Design review of a nanobody against a Rhodoplanes DUF29 protein

The site on this target, a DUF29 domain-containing protein from Rhodoplanes, posed a problem of mixed chemistry. Its helices and loops presented prolines, valines and leucines, with aspartates and backbone polar groups among them. A binder had to cover the nonpolar surface without cutting those polar groups off from hydrogen-bonding partners.

Target sequence: MSHDISTKAQATRAHTARADSTDVPSLYDADILLWSEQQAALIRALGRRRDLPNDLDIENVAEEIESVGRSELAAVESKIELIILHVLKLVLEPDAPPTRHWRAEIAGFHADLRRRYSASMRQRIDLDALWRSARQQAALAHEGTPVQPVVDGLPEDCPFALDDFLGEPIDPAALTARLQAPPSAPA

Starting nanobody (VHH) sequence: EVQLVESGGRLVRTGGSLRLSCAASGFTSSINAMGWFRQAPGKEREVVAAIIRRSGSAWHADFVKGRFTISRDNAKNTVYLQMNSLKPEDTAVYYCAALTRIVAVAVERYYQYWGQGTQVTVSS

Folding the sequences together gives this model.
Amino acid sequence: MSHDISTKAQATRAHTARADSTDVPSLYDADILLWSEQQAALIRALGRRRDLPNDLDIENVAEEIESVGRSELAAVESKIELIILHVLKLVLEPDAPPTRHWRAEIAGFHADLRRRYSASMRQRIDLDALWRSARQQAALAHEGTPVQPVVDGLPEDCPFALDDFLGEPIDPAALTARLQAPPSAPA
Amino acid sequence: EVQLVESGGRLVRTGGSLRLSCAASGFTSSINAMGWFRQAPGKEREVVAAIIRRSGSAWHADFVKGRFTISRDNAKNTVYLQMNSLKPEDTAVYYCAALTRIVAVAVERYYQYWGQGTQVTVSS
């Protein structure tokens, strides 16, 4: 099977209207988490040299650079958790007055998530932890109400995959239906 | 798809006790929760109690707390309502209902399957 025809067709297309024709994104622009980890490692390795200024604080400089990536990862995780929490709200109280607002908020969280997500984050995101956090928030919000026993019965581990949050457009109805689906195994 | 059959309703004296049963058949694995509702003549039907099938976690309406207890026997696909310290105001037709969705359990319109009802009459 040859893919050469599509490559040649792309090469002949007139997509040259943009001024930024040389832009392969830098690692900094493409994957801030990976960039920050690699730069921190390089700086720590550099710190073994004997010709550096005595006042250069290698370890704290490396830590600050590494923290840039961790902060972006935390922002992505926060938006995933908020999406999960809002999906739970839609499932548990589907006729509540703010349901349209909750769906709009999910779209906003998704947009922010997509702007910040980079490929190296995939292996770092612990969906089960985010799910458990959102589930606990729902349990506390509904303590003593007829919703509480329903929350107590939700799965312990996240029923979603990361790609459910990364796809475009996000579909709140598909996420709520995932939670409503019966077990796929017999019994 | 799911059939519900209540039993146990009868005439009892004030202060008496009664246990209602509701047997479920059909696609019972689809059931998330089961509930008891009641309707007195001329009044709207109201939720009495509900129980989550898998966990056994239960909720009771405030007006029956301490007097009524919902329970379940998953081996028999049956839920019970133990009614103690009965009052004339508990006189009603009691309905069993099943809910397949993961949703708040005290909202009548979410329940998809209903039994025929069983009459409970509490005399003075």
């Amino acid at each position: 099977m040859s893919h050469d025809i599509s490559t040649k067709a792309q090469a002949t297309r007139a997509h040259t209207a943009r001024a930024d024709s040389t832009d392969v994104p830098s690692l900094y622009d493409a994957d801030i988490l990976l960039w920050s980890e690699q730069q921190a490692a390089l700086i720590r390795a550099l710190g073994r040299r004997r010709d550096l200024p005595n006042d250069l604080d290698i370890e704290n400089v490396a830590e600050e650079i590494e923290s840039v990536g961790r902060s972006e990862l935390a922002a992505v995780e926060s938006k995933i958790e908020l999406i999960i929490l809002h999906v739970l709200k839609l499932v548990l109280e589907p006729d509540a007055p703010p349901t349209r607002h909750w769906r709009a908020e999910i779209a906003g969280f998704h947009a922010d998530l997509r702007r910040r997500y980079s490929a190296s984050m995939r292996q770092r995101i612990d969906l089960d932890a985010l799910w458990r956090s959102a589930r606990q928030q729902a349990a506390l919000a509904h303590e003593g109400t007829p919703v509480q026993p329903v929350v107590d019965g939700l799965p312990e581990d996240c029923p979603f995959a990361l790609d459910d949050f990364l796809g475009e457009p996000i579909d709140p109805a598909a996420l709520t239906a995932r939670l409503q689906a019966p077990p796929s195994a017999p019994a | 798809e799911v059939q519900l059959v209540e039993s146990g309703g009868r005439l009892v004296r004030t202060g008496g006790s009664l246990r209602l049963s509701c047997a479920a058949s059909g696609f019972t694995s689809s059931i998330n929760a089961m509930g008891w509702f009641r309707q007195a003549p001329g009044k709207e039907r109201e939720v009495v109690a509900a129980i989550i099938r898998r966990s056994g976690s239960a909720w009771h309406a405030d007006f029956v707390k301490g007097r009524f207890t919902i329970s379940r026997d998953n081996a028999k696909n049956t839920v019970y309502l133990q009614m103690n310290s009965l009052k004339p105001e508990d006189t009603a037709v009691y309905y069993c209902a099943a809910l397949t969705r993961i949703v708040a359990v005290a909202v009548e319109r979410y329940y998809q399957y209903w039994g025929q009802g069983t009459q409970v009459t509490v005399s003075s």

All structures and binding outcomes here were predictions, with no experimental measurements behind them. Residues are numbered sequentially along each chain, not by an antibody scheme.

In the starting binder's CDR2, I52 lay against target P149 and V150, S57 against P149, and W59 against P146. In CDR3, I102 met target V91 and Q180, A104 met L92, V103 met P94, and V105 and A106 rested on P146. Binder R109 formed a salt bridge with target D95, while binder Y110 contacted both P94 and D95.

Trial 1 introduced I102L, and the binder was predicted to bind far more loosely. Binder I102 had rested on target V91, with a backbone hydrogen bond to Q180, but the leucine variant could not be placed reliably. Because the side chains are isomers, the loss suggested that the position of the branch mattered. The starting design was kept.

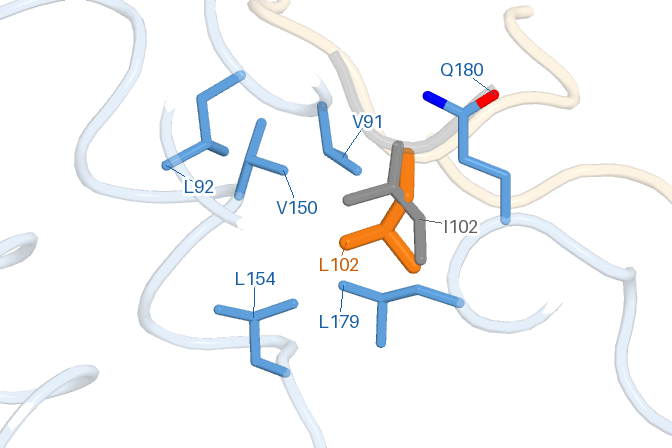
Binder mutation I102L, with the old side chain in gray, the new one in orange, and target residues including V91, L92 and Q180 in blue. Here and below, any dashes link polar atoms that lie close in one sampled model; a bond that most other predictions lack is treated as absent in the text.

In trial 2, the binder carrying S57Y showed a large loss of predicted affinity relative to the starting design. The serine had sat against target P149, and with tyrosine no dependable binding mode emerged. An aromatic ring may have needed more room than this part of CDR2 offered.

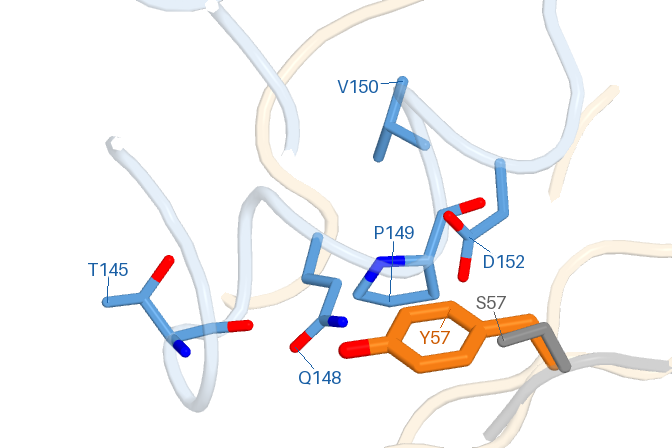
S57Y, with the variant laid onto the earlier design's pose, near target T145, P149 and D152.

Given Y110R, the trial 3 variant was expected to fall far short of the starting design. Binder Y110 had lain against target P94 and D95 and hydrogen-bonded to the latter. Arginine could in principle pair with that aspartate, yet the modelled complex was uncertain, hinting that complementary charge was no substitute for the ring.

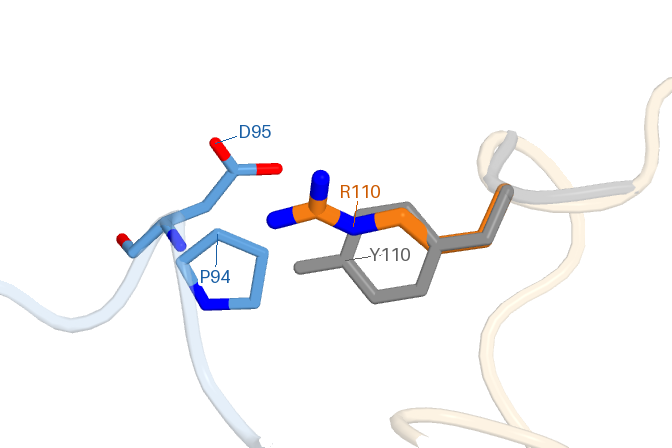
Y110R, superposed on the earlier design's pose, beside target P94 and D95.

With A106V in trial 4, the binder was predicted to hold the target more loosely. Binder A106 had touched target P146, whereas the valine variant had no well-defined position on the target. The added methyl groups may have crowded the proline or constrained CDR3.

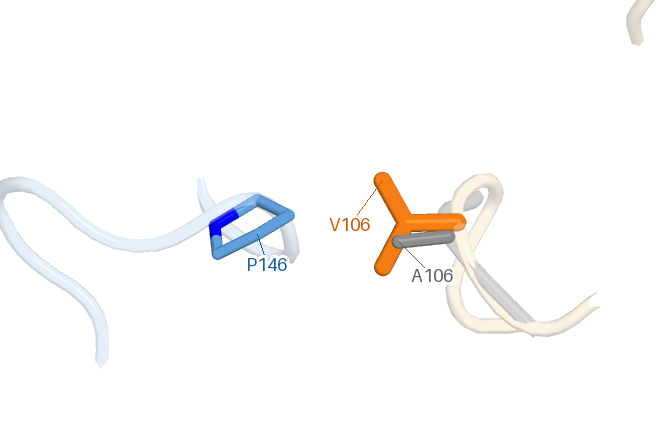
A106V beside target P146.

Trial 5 tested I52F, which brought a large drop in computed affinity. Binder I52 had covered target P149 and V150, and the variant gave no trustworthy arrangement. Phenylalanine is also hydrophobic, so its size and flat shape were the likelier problems.

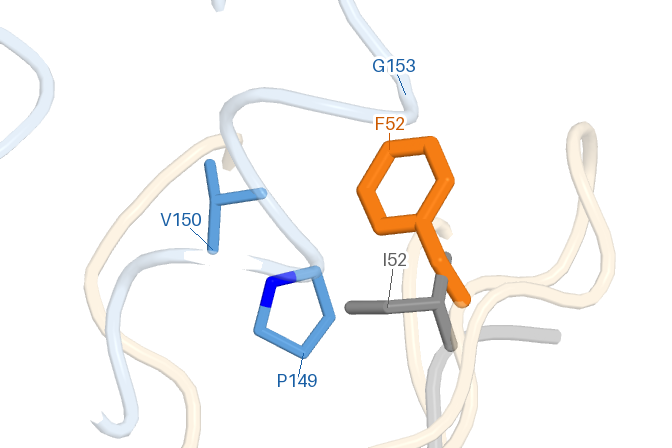
I52F with target P149, V150 and G153.

The A104L variant of trial 6 was expected to bind far less well than the starting design. Binder A104 had shared a backbone-to-backbone hydrogen bond with target L92, but with leucine the docking became uncertain. A bulky nonpolar group plausibly interfered with the close approach of the main chains.

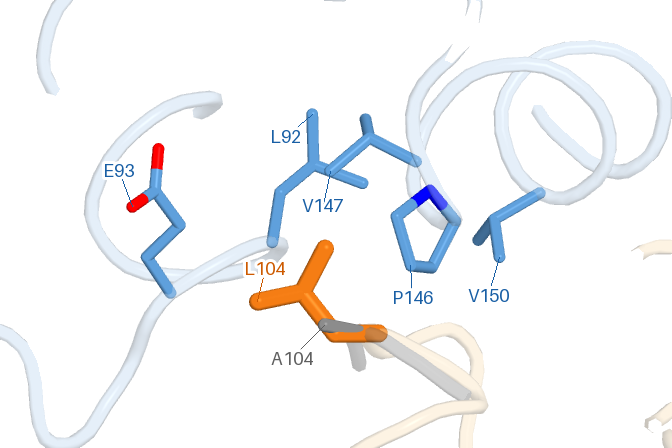
A104L among target L92, P146, V147 and V150.

Once S57D was made in trial 7, predicted binding weakened. The serine's contact with target P149 gave way to a complex too uncertain to interpret. Repulsion from nearby target D152 was possible, although both aspartate and tyrosine may simply have fitted worse than the smaller serine.

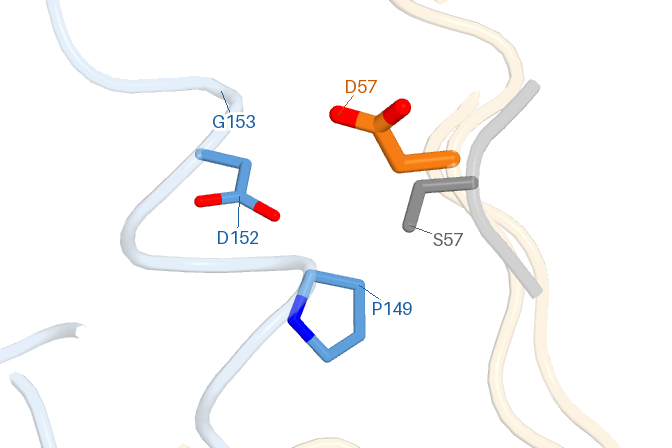
S57D near target P149, D152 and G153.

Compared with the starting design, the R54F binder of trial 8 showed a large loss of modelled affinity. R54, in the binder's CDR2, had made no persistent contact with the target, and the variant could not be positioned with confidence. The contacts did not explain this result.

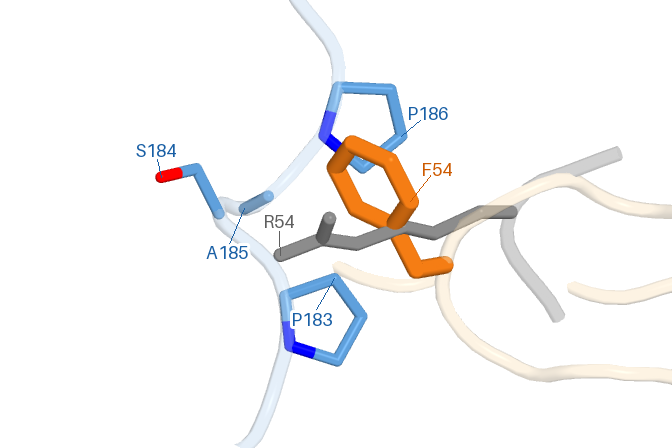
R54F with target P183, S184, A185 and P186.

With I102M, the trial 9 variant was expected to trail far behind the starting design, still the best design so far. No reliable interface replaced isoleucine's contacts with target V91 and Q180. Taken with leucine, methionine suggested that this position needed isoleucine's beta-branched shape as well as its hydrophobicity.

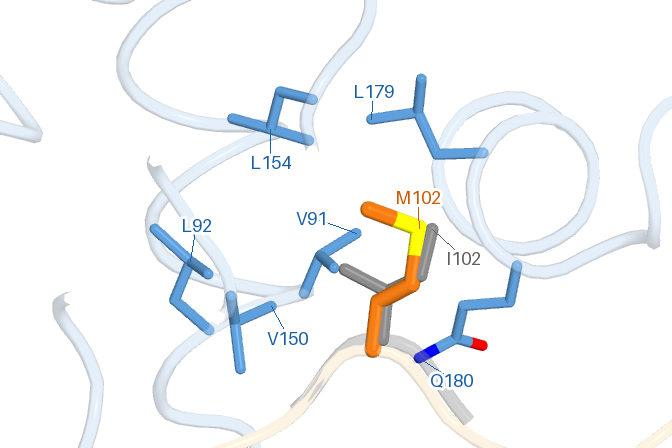
I102M among target V91, L92, L154 and Q180.

Trial 10 introduced A104D, and the binder was predicted to bind far more tightly. Binder D104 kept the backbone hydrogen bond with target L92 and added packing against V147. It formed no salt bridge, so charge pairing was not an evident cause. Given the result with leucine, a short polar side chain may have been able to reach V147 while remaining partly solvated. This variant became the best design so far.

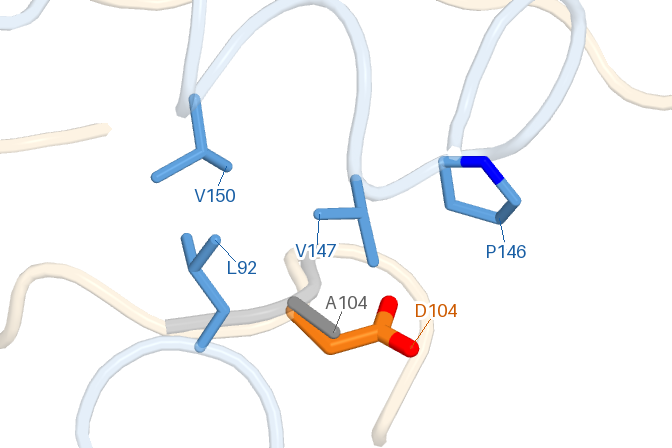
A104D with target L92, P146, V147 and V150.

Against that A104D design, the binder carrying D104S in trial 11 lost predicted affinity. Where aspartate had bonded to target L92 and leaned on V147, serine only grazed L92, P146, V147 and V150. Elsewhere, binder I102 gained contact with target L154, and binder V105 formed a backbone hydrogen bond with target P146. These apparently did not compensate, and D104 stayed.

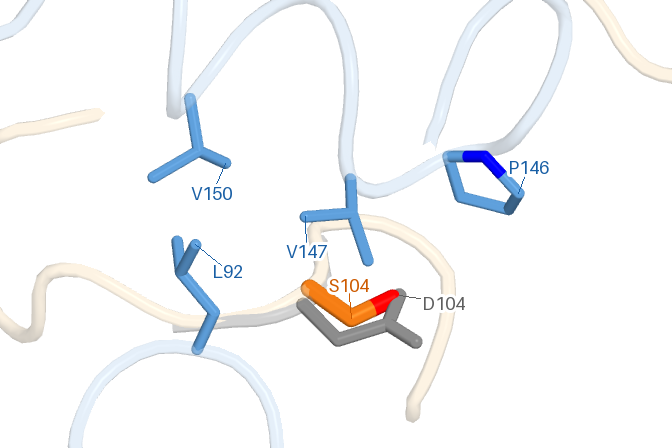
D104S with target L92, P146, V147 and V150.

Given Y110R again in trial 12, now alongside D104, the variant was expected to fall far short of the best design so far. Arginine formed a salt bridge with target D95 but gave up tyrosine's packing on P94. Binder R101 now met target P94, and binder V103 met L92. Meanwhile, binder D104 lost its contacts with target L92 and V147 and came close to the like-charged D95, and binder V105 left P146. The new ion pair seemed to come at the cost of CDR3's overall fit.

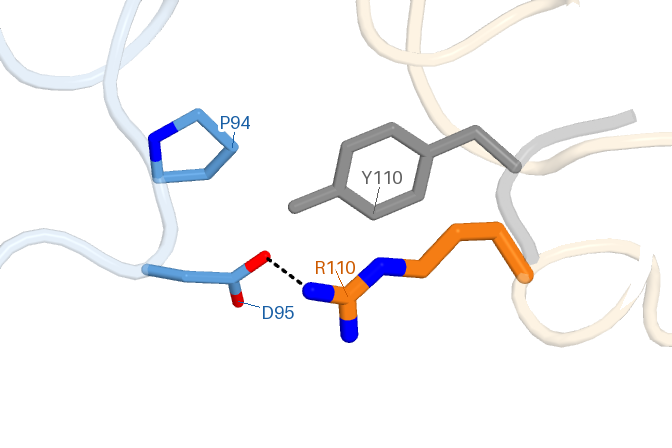
Y110R beside target P94 and D95.

With R101G in trial 13, the binder was predicted to attach much more loosely. Binder R101 had only brushed target P94 and Q180, yet the glycine variant had no settled placement. Such light contacts hardly accounted for the loss; the arginine may have helped maintain the shape of CDR3.

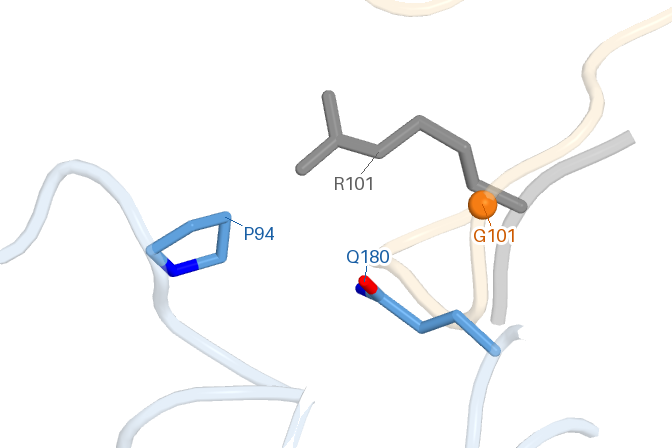
R101G near target P94 and Q180.

In trial 14, D104G produced a large loss of computed affinity against the best design so far. Aspartate had engaged target L92 and V147, whereas glycine yielded no credible complex. Removing the side chain probably both sacrificed the V147 contact and loosened the backbone facing L92.

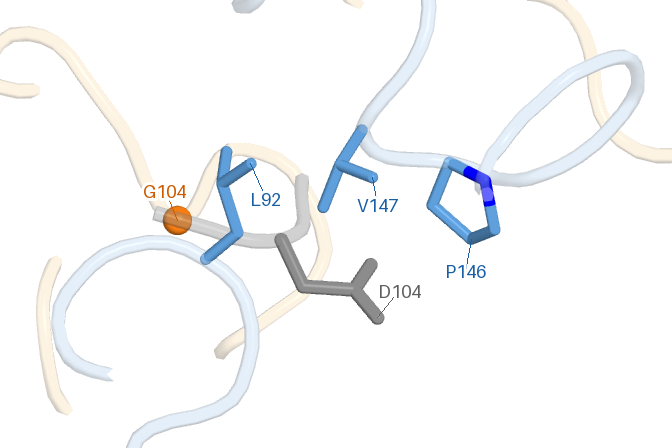
D104G with target L92, P146 and V147.

Given A106G, the trial 15 variant was expected to surpass the best design so far in binding. Alanine had rested on target P146, which glycine merely skimmed, while binder W59 gained a hydrogen bond to the backbone of target G144. Less bulk here may have let the binder settle closer to that loop, consistent with the earlier loss with valine. A106G was carried forward with A104D.

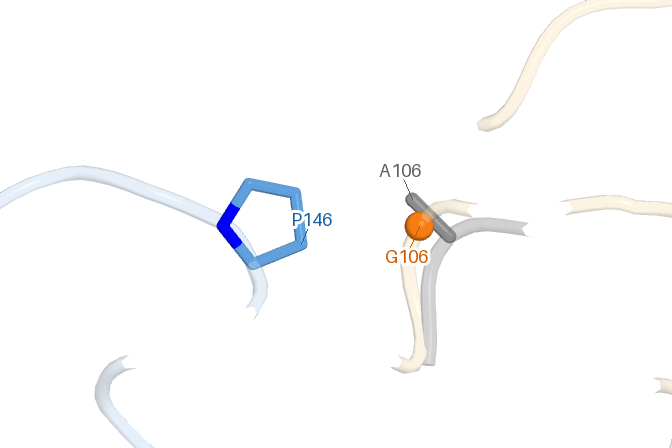
A106G beside target P146.

Once W59I was added in trial 16, the binder was predicted to bind far more weakly. Binder W59 had spread over target T145, P146 and P149 and hydrogen-bonded to the G144 backbone; the variant's binding mode was unresolved. Isoleucine lacks both the broad ring and the indole NH, and either absence could have mattered. Tryptophan was retained.

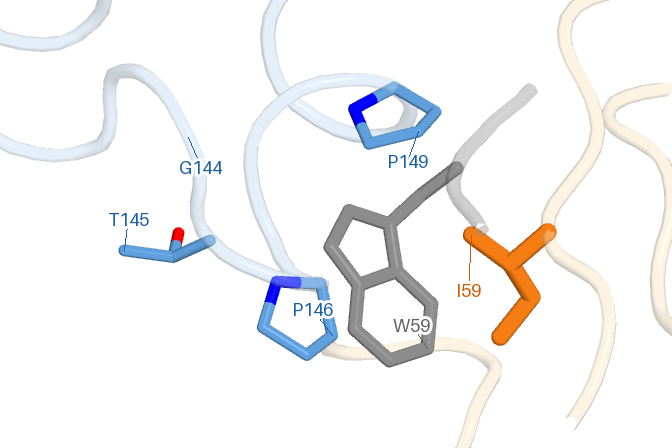
W59I with target G144, T145, P146 and P149.

The best design overall was A104D/A106G, which had a confidently modelled interface and was predicted to bind far better than the starting nanobody.

Final sequence: EVQLVESGGRLVRTGGSLRLSCAASGFTSSINAMGWFRQAPGKEREVVAAIIRRSGSAWHADFVKGRFTISRDNAKNTVYLQMNSLKPEDTAVYYCAALTRIVDVGVERYYQYWGQGTQVTVSS

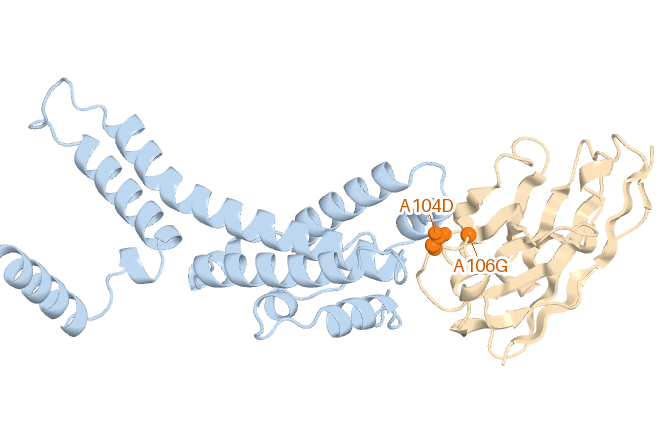
The whole final complex, with the target in pale blue, the binder in pale orange, and the side chains changed by A104D/A106G as orange spheres.

The predictions favored a binder closely fitted to the target's proline-rich surface. In CDR2, that meant isoleucine at 52 against target P149 and V150, a small serine at 57, which in the final model also hydrogen-bonded to target D152, and tryptophan at 59 across the loop around target P146. In CDR3, they favored beta-branched isoleucine at 102 on target V91, aspartate at 104 beside L92 and V147, glycine at 106, and tyrosine at 110 spanning P94 and D95. Binder V103 and V105 supplied further nonpolar contact and R109 a salt bridge, although none of these was varied.

The predictions disfavored added bulk at binder positions 52, 57 and 106, leucine or methionine at 102, and loss of the aromatic ring at 59 or 110. At 104, every alternative tried fell below aspartate. They also favored keeping binder R54 and R101, where the replacements tried were costly despite little direct contact with the target.